# Antibody variants against a Micromonospora polyketide cyclase/dehydrase/lipid transport protein

Target sequence: MEVRGRWWNGSWGRMARRDIWLLSDGRLWKVRGRHGGDGGLQVSYDFTDEGSARKMVDRMMKTSAGTWRDLTEAVQQEANRRRAH

Starting Fv, numbered sequentially along each chain: VH: EVQLLESGGGLVQPGGSLRLSCAASGFDIRYSIVSWVRQAPGKGLEWVSSIVGKGGITYYADSVKGRFTISRDNSKNTLYLQMNSLRAEDTAVYYCARIPVNEEEIEMAFSVWGQGTTVTVSS VL: QAVLTQPASLSASPGASASLTCTLRSGLNVGRYDIYWYQQKPGSPPQYLLRYFSDSDKQQGSGVPSRFSGSKDASANAGILLISGLQSEDEADYYCMIAGDDDLVFGGGTKLTVL

Structure prediction before any mutation:
Amino acid sequence: MEVRGRWWNGSWGRMARRDIWLLSDGRLWKVRGRHGGDGGLQVSYDFTDEGSARKMVDRMMKTSAGTWRDLTEAVQQEANRRRAH
Amino acid sequence: EVQLLESGGGLVQPGGSLRLSCAASGFDIRYSIVSWVRQAPGKGLEWVSSIVGKGGITYYADSVKGRFTISRDNSKNTLYLQMNSLRAEDTAVYYCARIPVNEEEIEMAFSVWGQGTTVTVSS
Amino acid sequence: QAVLTQPASLSASPGASASLTCTLRSGLNVGRYDIYWYQQKPGSPPQYLLRYFSDSDKQQGSGVPSRFSGSKDASANAGILLISGLQSEDEADYYCMIAGDDDLVFGGGTKLTVL
């Protein structure tokens, strides 16, 4: 699945840090949330359309503290850079 | 390869100003967390400031808030630190350092460092 | 009081082990923080060594030998860097770091001497 969205609540510390991914292969859509950085508690939700998945992303952002940062372009550019040889 | 090169250090009087530069290569500074970390002579490391993401959201240590400004020029892939109202305790080697952002994780570790540029604040 | 406290110096013999401590200020709980470790040799910038949160949640820096490892002592409220099989090139300054919500904080550093 490819990363279609990536967000971080701007908190650097372990306990307050929240991360969200939007993933898709073009047919299936997955929203992944992580509480507490790498190895933290994760939740995952599956959807069959982009609109429903993005509504879940919005709901997760609204129920969490912080000012959310959109890292989608950064993640996609880094992935493209690693493929270049 | 990822590289960082600082410049702009020098001798300056208290109350003066100085602008440091950090030229980045091998990555786009818009898509990393790029930072300044300083080290006073014979002392430990102190985080100073970071700039994050395409939106350029900034973070500052309390010791420099209101006096220092982190910025970047994306067309030159260069990070800046404008230092105003300099004090003797700002005397240090200033390092530019990078925290990479990848598809799966932001590890809050400075994995790439420049060689540093020296700032001396003295009468 | 300092957020992170490290002993100023430590000595150990070649081939032995060194335990470097990084104690968090009262009011902070080491169990709730990732502990990052850096090595710095004279005249050089720091180099990232590793991160430790738990035995199942840790990261070794690129090219860092496995004889460097992290742990925590909850009763001392401290992160620990263990260096086993000490070599002369391990003589360096070592810094711990934690991330707060919107800042990064280093310890004062420990100078490790290999006798």
């Amino acid at each position: 699945m490819e990363v279609r969205g990536r967000w971080w609540n701007g908190s650097w510390g372990r306990m307050a840090r929240r991360d969200i991914w939007l993933l898709s292969d073009g047919r299936l859509w997955k929203v992944r949330g992580r509480h507490g950085g790498d190895g933290g508690l994760q939740v995952s939700y599956d959807f069959t359309d982009e609109g429903s998945a993005r509504k879940m992303v919005d709901r997760m952002m609204k129920t969490s503290a912080g000012t959310w940062r959109d890292l989608t372009e950064a993640v996609q550019q880094e992935a493209n850079r690693r493929r270049a040889h | 390869e990822v590289q960082l090169l600082e410049s702009g250090g020098g001798l300056v009087q208290p109350g003066g100003s100085l602008r440091l530069s950090c030229a980045a290569s091998g990555f786009d500074i818009r898509y990393s967390i790029v930072s300044w970390v300083r080290q006073a002579p014979g002392k430990g490391l102190e985080w100073v400031s970071s700039i994050v993401g395409k939106g350029g959201i900034t973070y500052y240590a309390d010791s420099v808030k209101g006096r220092f400004t982190i910025s970047r020029d994306n067309s030159k892939n260069t990070l800046y630190l404008q230092m105003n109202s300099l004090r003797a305790e700002d005397t240090a080697v200033y390092y530019c350092a990078r925290i990479p952002v990848n598809e799966e994780e932001i590890e809050m570790a400075f994995s790439v460092w420049g060689q540093g540029t020296t700032v001396t604040v003295s009468s | 009081q300092a957020v992170l406290t490290q002993p100023a110096s430590l000595s150990a013999s070649p081939g032995a082990s060194a335990s470097l401590t990084c104690t968090l200020r009262s009011g902070l709980n080491v169990g709730r923080y990732d502990i990052y470790w850096y090595q710095q040799k004279p005249g050089s910038p720091p180099q990232y060594l590793l991160r430790y949160f738990s035995d199942s949640d840790k990261q070794q820096g690129s090219g860092v030998p496995s004889r460097f490892s992290g742990s925590k002592d909850a009763s001392a409220n401290a992160g620990i860097l263990l260096i086993s099989g000490l070599q002369s090139e391990d003589e360096a300054d070592y810094y711990c770091m934690i991330a707060g919500d919107d800042d990064l904080v280093f310890g004062g550093g420990t100078k490790l001497t290999v006798l």

All structures and outcomes here are computed predictions, and none has been tested in the laboratory.

## CDR-L3, CDR-L2 and the edge of CDR-H1

Light-chain D103E, in CDR-L3, leaves predicted affinity about the same. Either acid only grazes target W12, and the starting design remains the incumbent.

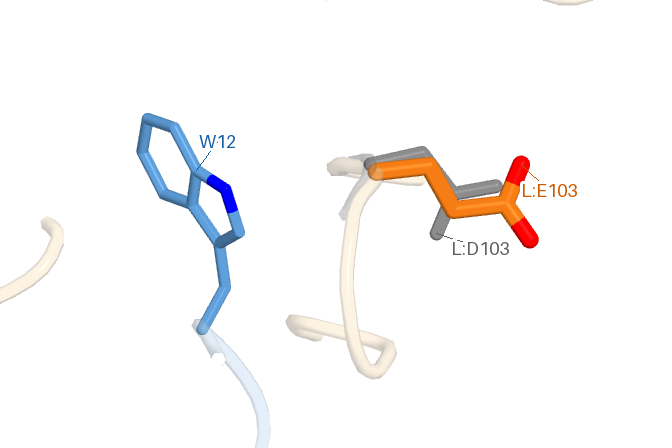
Light-chain D103E beside target W12, with the old side chain gray, the new one orange and the target blue. The close-ups each come from a single predicted structure, whose polar contacts are dashed; the discussion ignores those that don't recur across predictions.

With light-chain D57S, in CDR-L2, predicted affinity rises sharply. The aspartate forms a salt bridge with target R14 but also sits against the negative charge of target D38. Serine hydrogen-bonds to both residues and to the D38 backbone, so it probably removes repulsion while keeping a polar link. This variant becomes the incumbent.

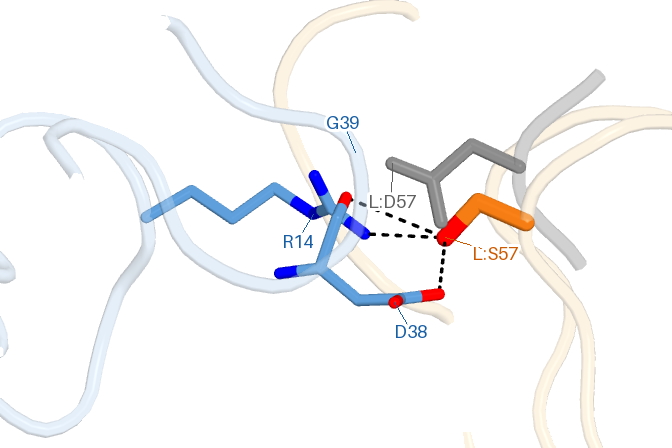
Light-chain D57S with target R14, D38 and G39.

Heavy-chain G26S, in CDR-H1, makes no appreciable difference to predicted binding and is not kept. Both residues lie at the rim, scarcely reaching target R81.

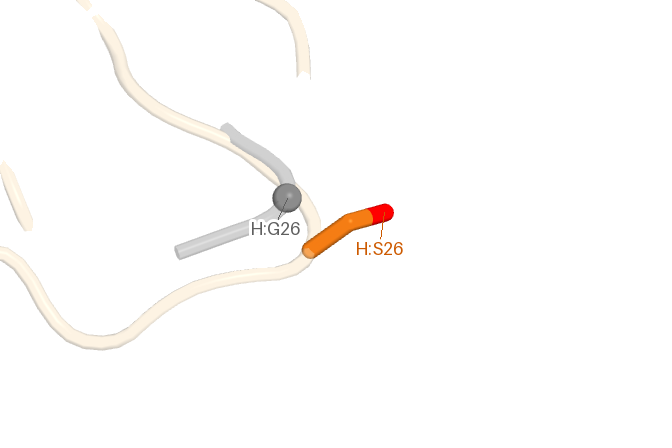
Heavy-chain G26S, with no target residue near enough to draw.

Light-chain F53Y+S57D is a far poorer predicted binder and is dropped. Either ring at 53 rests against target R14, while aspartate at 57 trades serine's hydrogen bonds for the earlier salt bridge and again approaches target D38. That renewed repulsion is the likely cause.

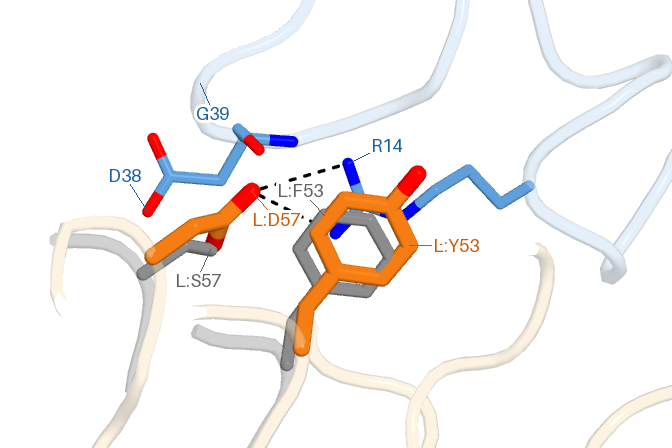
Light-chain F53Y+S57D with target R14, D38 and G39.

## Around target W12 and the helix from E73 to R82

Predicted affinity holds steady with heavy-chain Y59F, in CDR-H2. Removing the hydroxyl loses hydrogen bonds to target R69 and the target G10 backbone, but the ring still meets target W12. Those bonds appear to add little net benefit. The incumbent keeps tyrosine.

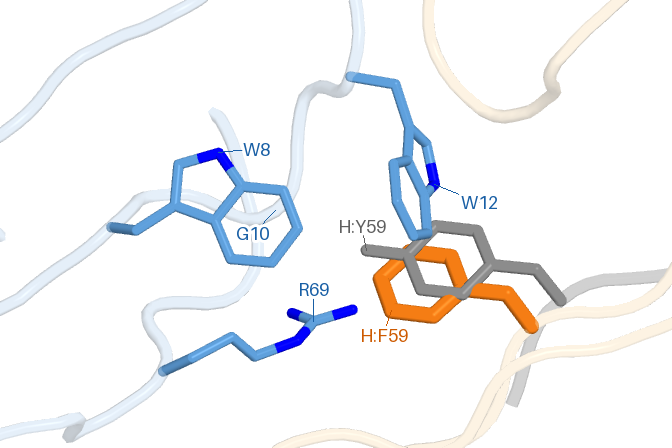
Heavy-chain Y59F with target W8, G10, W12 and R69.

Heavy-chain S50F, also in CDR-H2, is expected to reduce affinity. Phenylalanine touches target W12 as serine does, but light-chain L104 loses its contact with W12 and heavy-chain I33 loses target W8. The ring probably crowds its neighbors, and serine stays.

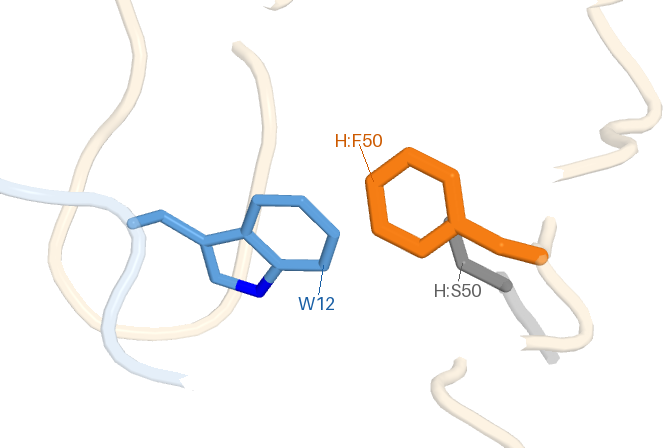
Heavy-chain S50F beside target W12.

Heavy-chain S32G + light-chain L104F is much more likely to bind, by the model, and becomes the incumbent. In CDR-L3, phenylalanine replaces leucine against target W12, offering the indole a broader, aromatic surface. In CDR-H1, glycine brushes target Q77, where serine has no lasting contact. Heavy-chain V52 also gains packing against target W12 and R69, and heavy-chain V101 against target V75, although some packing elsewhere is lost. This variant alone cannot divide the credit between its substitutions.

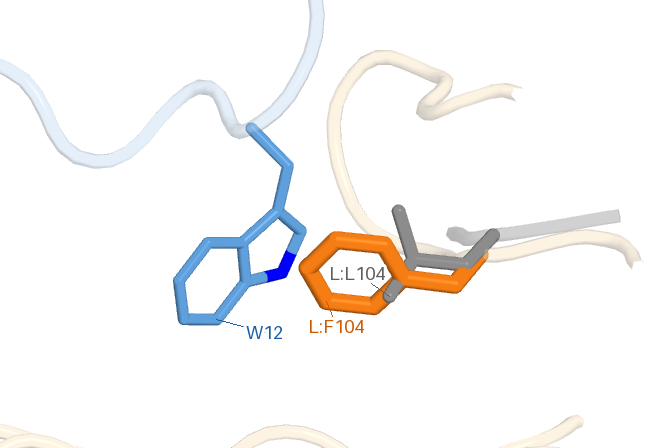
Light-chain L104F beside target W12.

Predicted affinity falls with heavy-chain S50M+N102Y, and neither substitution is kept. In CDR-H3, tyrosine lies against target E78 and R82, which asparagine hardly reaches. Methionine maintains contact with target W12, but heavy-chain I33 and V52 lose theirs. Crowding at 50 would fit the S50F result, though the tyrosine may share the blame.

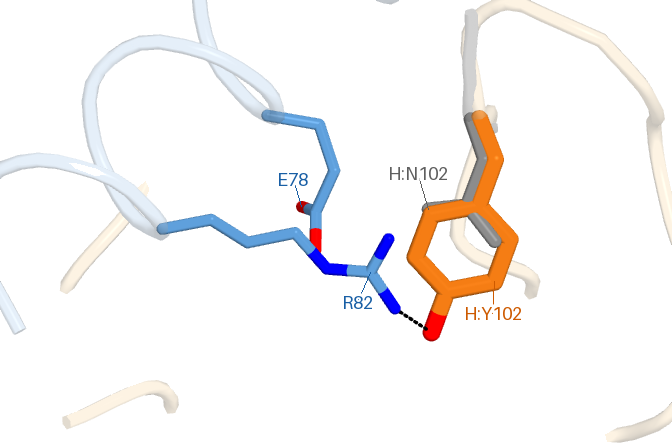
Heavy-chain N102Y with target E78 and R82.

Heavy-chain I33L+V101A is about as likely to bind as the incumbent, by the model, and is set aside. Leucine shifts the CDR-H1 contact from target W12 to W8, while alanine in CDR-H3 gives up most of valine's packing against target A74 and V75. A new salt bridge between heavy-chain K54 and target D70 may offset the loss.

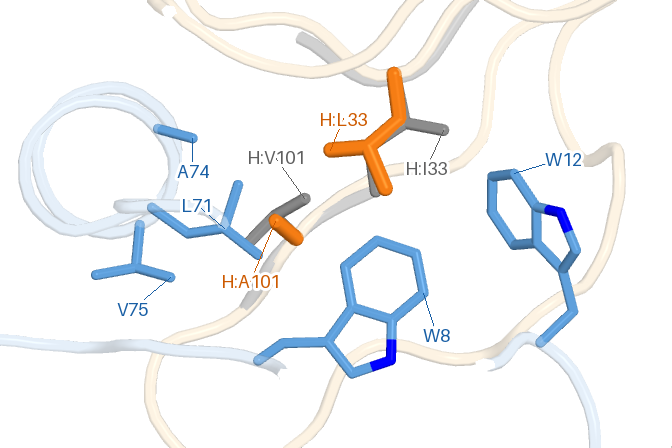
Heavy-chain I33L+V101A with target W8, W12, L71, A74 and V75.

## Around target R14, W8 and D70

Light-chain D34W, in CDR-L1, is predicted to diminish binding severely. The aspartate forms a salt bridge with target R14, whereas the tryptophan variant cannot be placed reliably, so its contacts are unknown. Lost charge pairing and added bulk are both plausible causes. Aspartate stays.

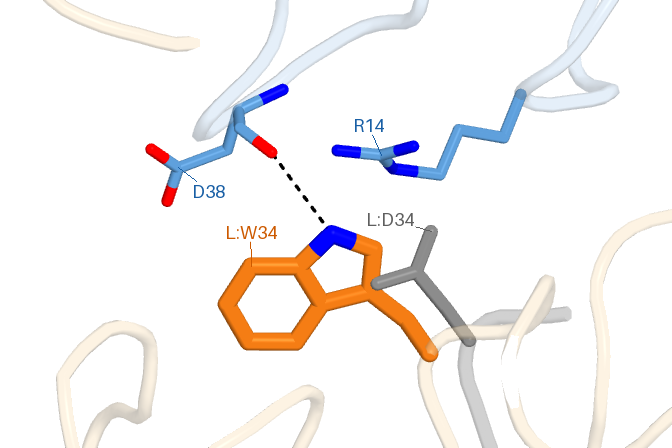
Light-chain D34W with target R14 and D38.

Heavy-chain G55E+M108P has little effect on predicted affinity and is not adopted. Glutamate in CDR-H2 adds a hydrogen bond to the target D70 backbone, where glycine has no steady partner. Proline in CDR-H3 retains methionine's contact with target W12 but not W8, which heavy-chain I106 now meets. Gains and losses may cancel.

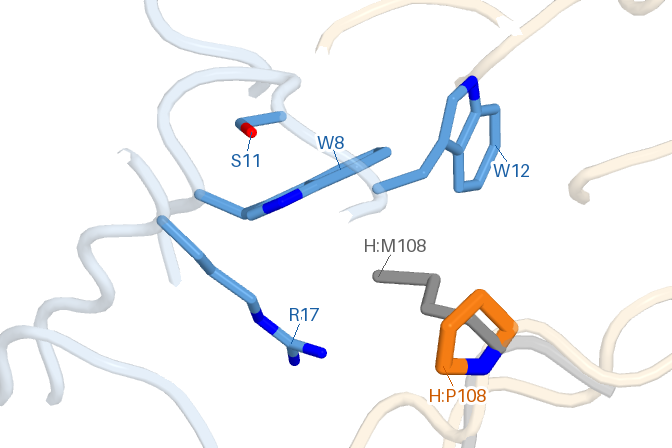
Heavy-chain M108P with target W8, S11, W12 and R17.

On its own, light-chain F53Y leaves predicted binding essentially unchanged, and phenylalanine stays. Both rings lie against target R14. This supports S57D as the damaging half of the earlier light-chain pair.

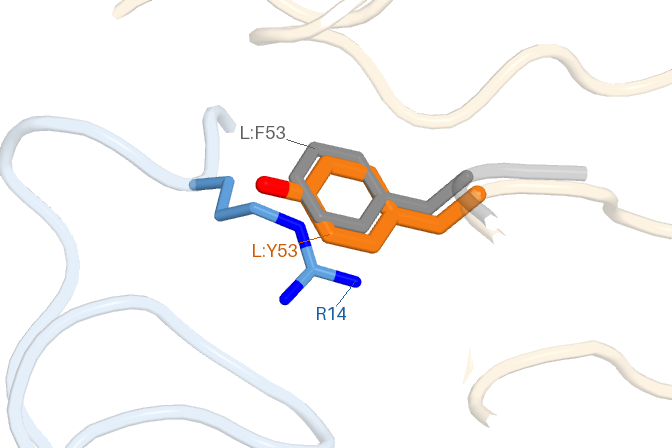
Light-chain F53Y beside target R14.

## CDR-H3 and the target's arginines

Heavy-chain N102T is a better predicted binder and becomes the incumbent. Asparagine only skims target V75, E78 and R82, while threonine packs against R82. Its branched, methyl-bearing side chain may seat the loop more snugly on the helix. Heavy-chain K54 also gains a salt bridge with target D70 and packing against D70 and E73, but the same contacts appear with heavy-chain S50M+N102Y, so they do not guarantee a gain.

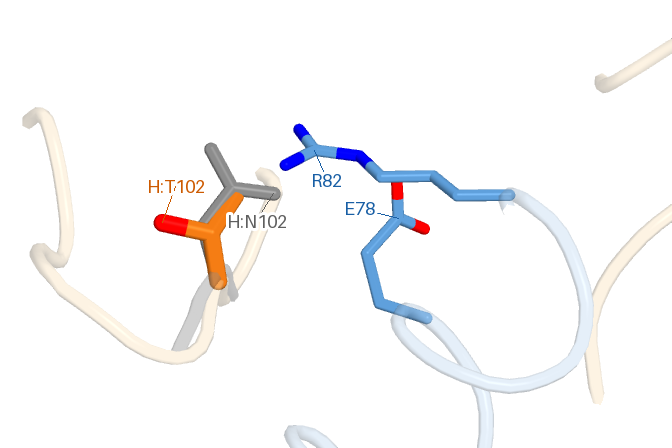
Heavy-chain N102T with target E78 and R82.

Reversing a charge with heavy-chain E105R lowers predicted affinity. Glutamate forms salt bridges with target R17 and R34 despite lying near target D38. Arginine pairs with D38 instead, which apparently does not repay losing those bridges and bringing positive charge to a basic patch. Glutamate is retained.

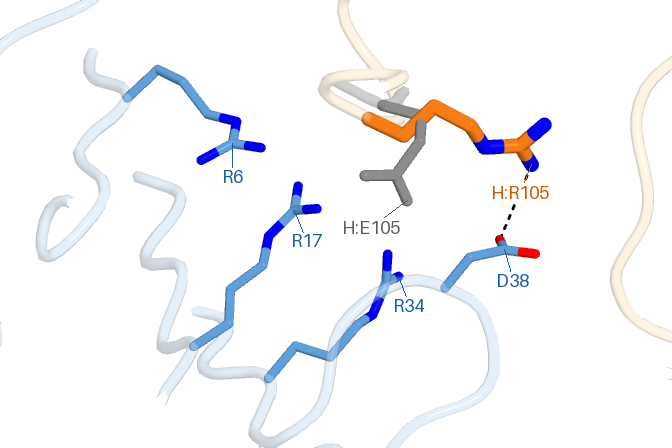
Heavy-chain E105R with target R6, R17, R34 and D38.

## The light chain along the target's W12 to R14 segment

Light-chain D102L, in CDR-L3, is neither a better nor a poorer predicted binder and is not kept. Leucine, like aspartate, makes only glancing contact with target W12, so its hydrophobic surface seems to go unused.

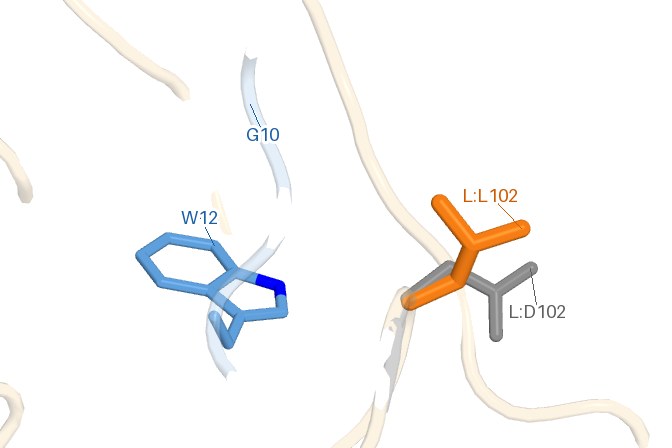
Light-chain D102L with target G10 and W12.

Light-chain F53D is less likely to bind, by the model. Aspartate still lies against target R14 and adds a salt bridge, but light-chain S57 loses its hydrogen bond to that arginine. Since tyrosine is tolerated here, a flat ring probably suits this side of R14 better than another acid does. The incumbent stands.

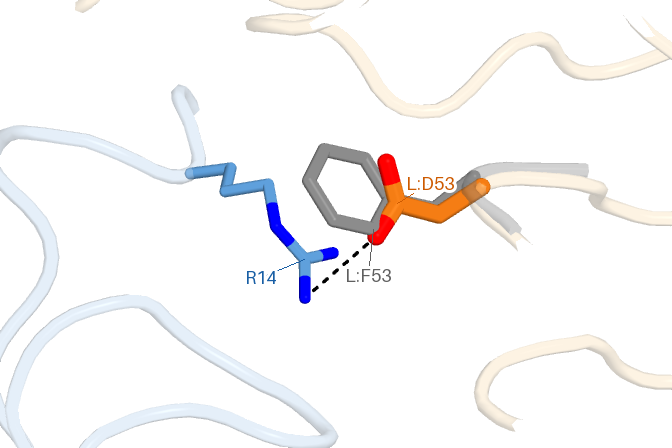
Light-chain F53D beside target R14.

## CDR-H1 and CDR-H2

Heavy-chain G32S, a return to the starting residue, is expected to reduce affinity. Glycine's light touch on target Q77 disappears, as does the hydrogen bond from the heavy-chain D28 backbone to Q77. Heavy-chain V52 and K54 also lose packing against target R69 and D70, respectively. Glycine is kept, and it probably helps by allowing a loop shape that positions other residues. This isolates a benefit from glycine, while the share owed to light-chain L104F stays unknown.

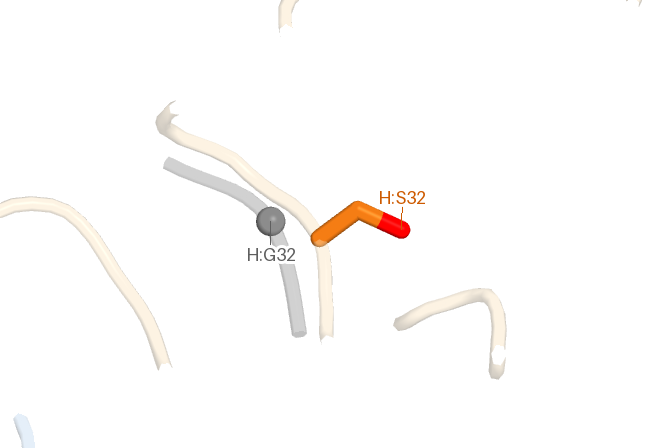
Heavy-chain G32S, with no target residue close enough to show.

Predicted affinity stays level with heavy-chain R30K+G55E, which is not carried forward. Neither basic residue at 30 engages the target steadily. Glutamate at 55 again hydrogen-bonds to the target D70 backbone, but its closeness to that residue's negative charge may cancel the benefit.

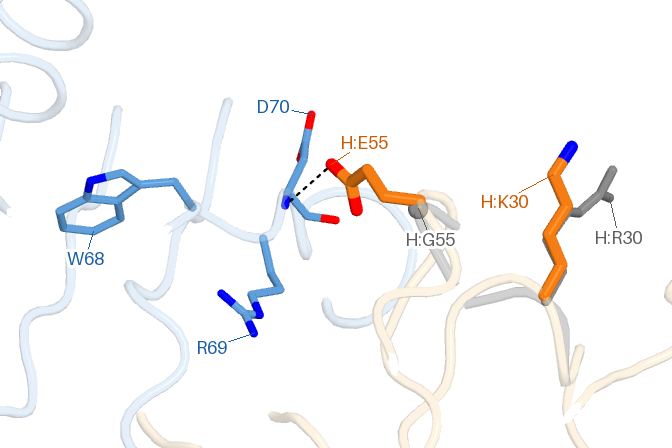
Heavy-chain R30K+G55E with target W68, R69 and D70.

## The whole interface

The best design overall carries heavy-chain S32G+N102T and light-chain D57S+L104F. It is a far better predicted binder than the start, and its interface is modelled with confidence.

Final Fv: VH: EVQLLESGGGLVQPGGSLRLSCAASGFDIRYGIVSWVRQAPGKGLEWVSSIVGKGGITYYADSVKGRFTISRDNSKNTLYLQMNSLRAEDTAVYYCARIPVTEEEIEMAFSVWGQGTTVTVSS VL: QAVLTQPASLSASPGASASLTCTLRSGLNVGRYDIYWYQQKPGSPPQYLLRYFSDSSKQQGSGVPSRFSGSKDASANAGILLISGLQSEDEADYYCMIAGDDDFVFGGGTKLTVL

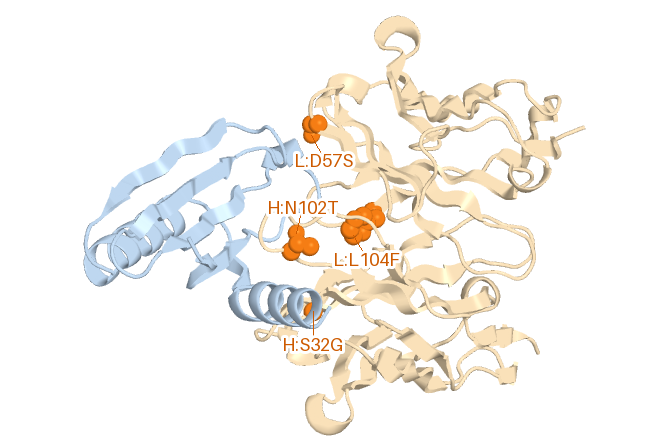
The final complex, with the target pale blue, the binder pale orange and the side chains that differ from the start as orange spheres.

The predictions favor a close, largely hydrophobic enclosure for target W12, formed by heavy-chain I33, V52, Y59, I99 and M108 with light-chain A99 and F104. Some substitutions there are tolerated, but heavy-chain 50 appears to need a small side chain. Beside it, heavy-chain I106 covers target W8 and L71, and the backbones of light-chain G100 and D101 hydrogen-bond to target G13 and W12.

Around target R14, they favor an acid at light-chain 34, an aromatic ring at 53 and a small, neutral hydrogen-bonding residue at 57. On the heavy chain, they favor an acid at 105 for target R17 and R34, threonine at 102 against target R82, and glycine at 32. The substitutions tried at heavy-chain 26, 30 and 55 and light-chain 102 and 103 bring no evident gain.

The changes to avoid, by these predictions, are bulk at heavy-chain 50, serine at heavy-chain 32, arginine at heavy-chain 105, tryptophan at light-chain 34, and aspartate at light-chain 53 or 57, even though either aspartate can form a salt bridge with target R14.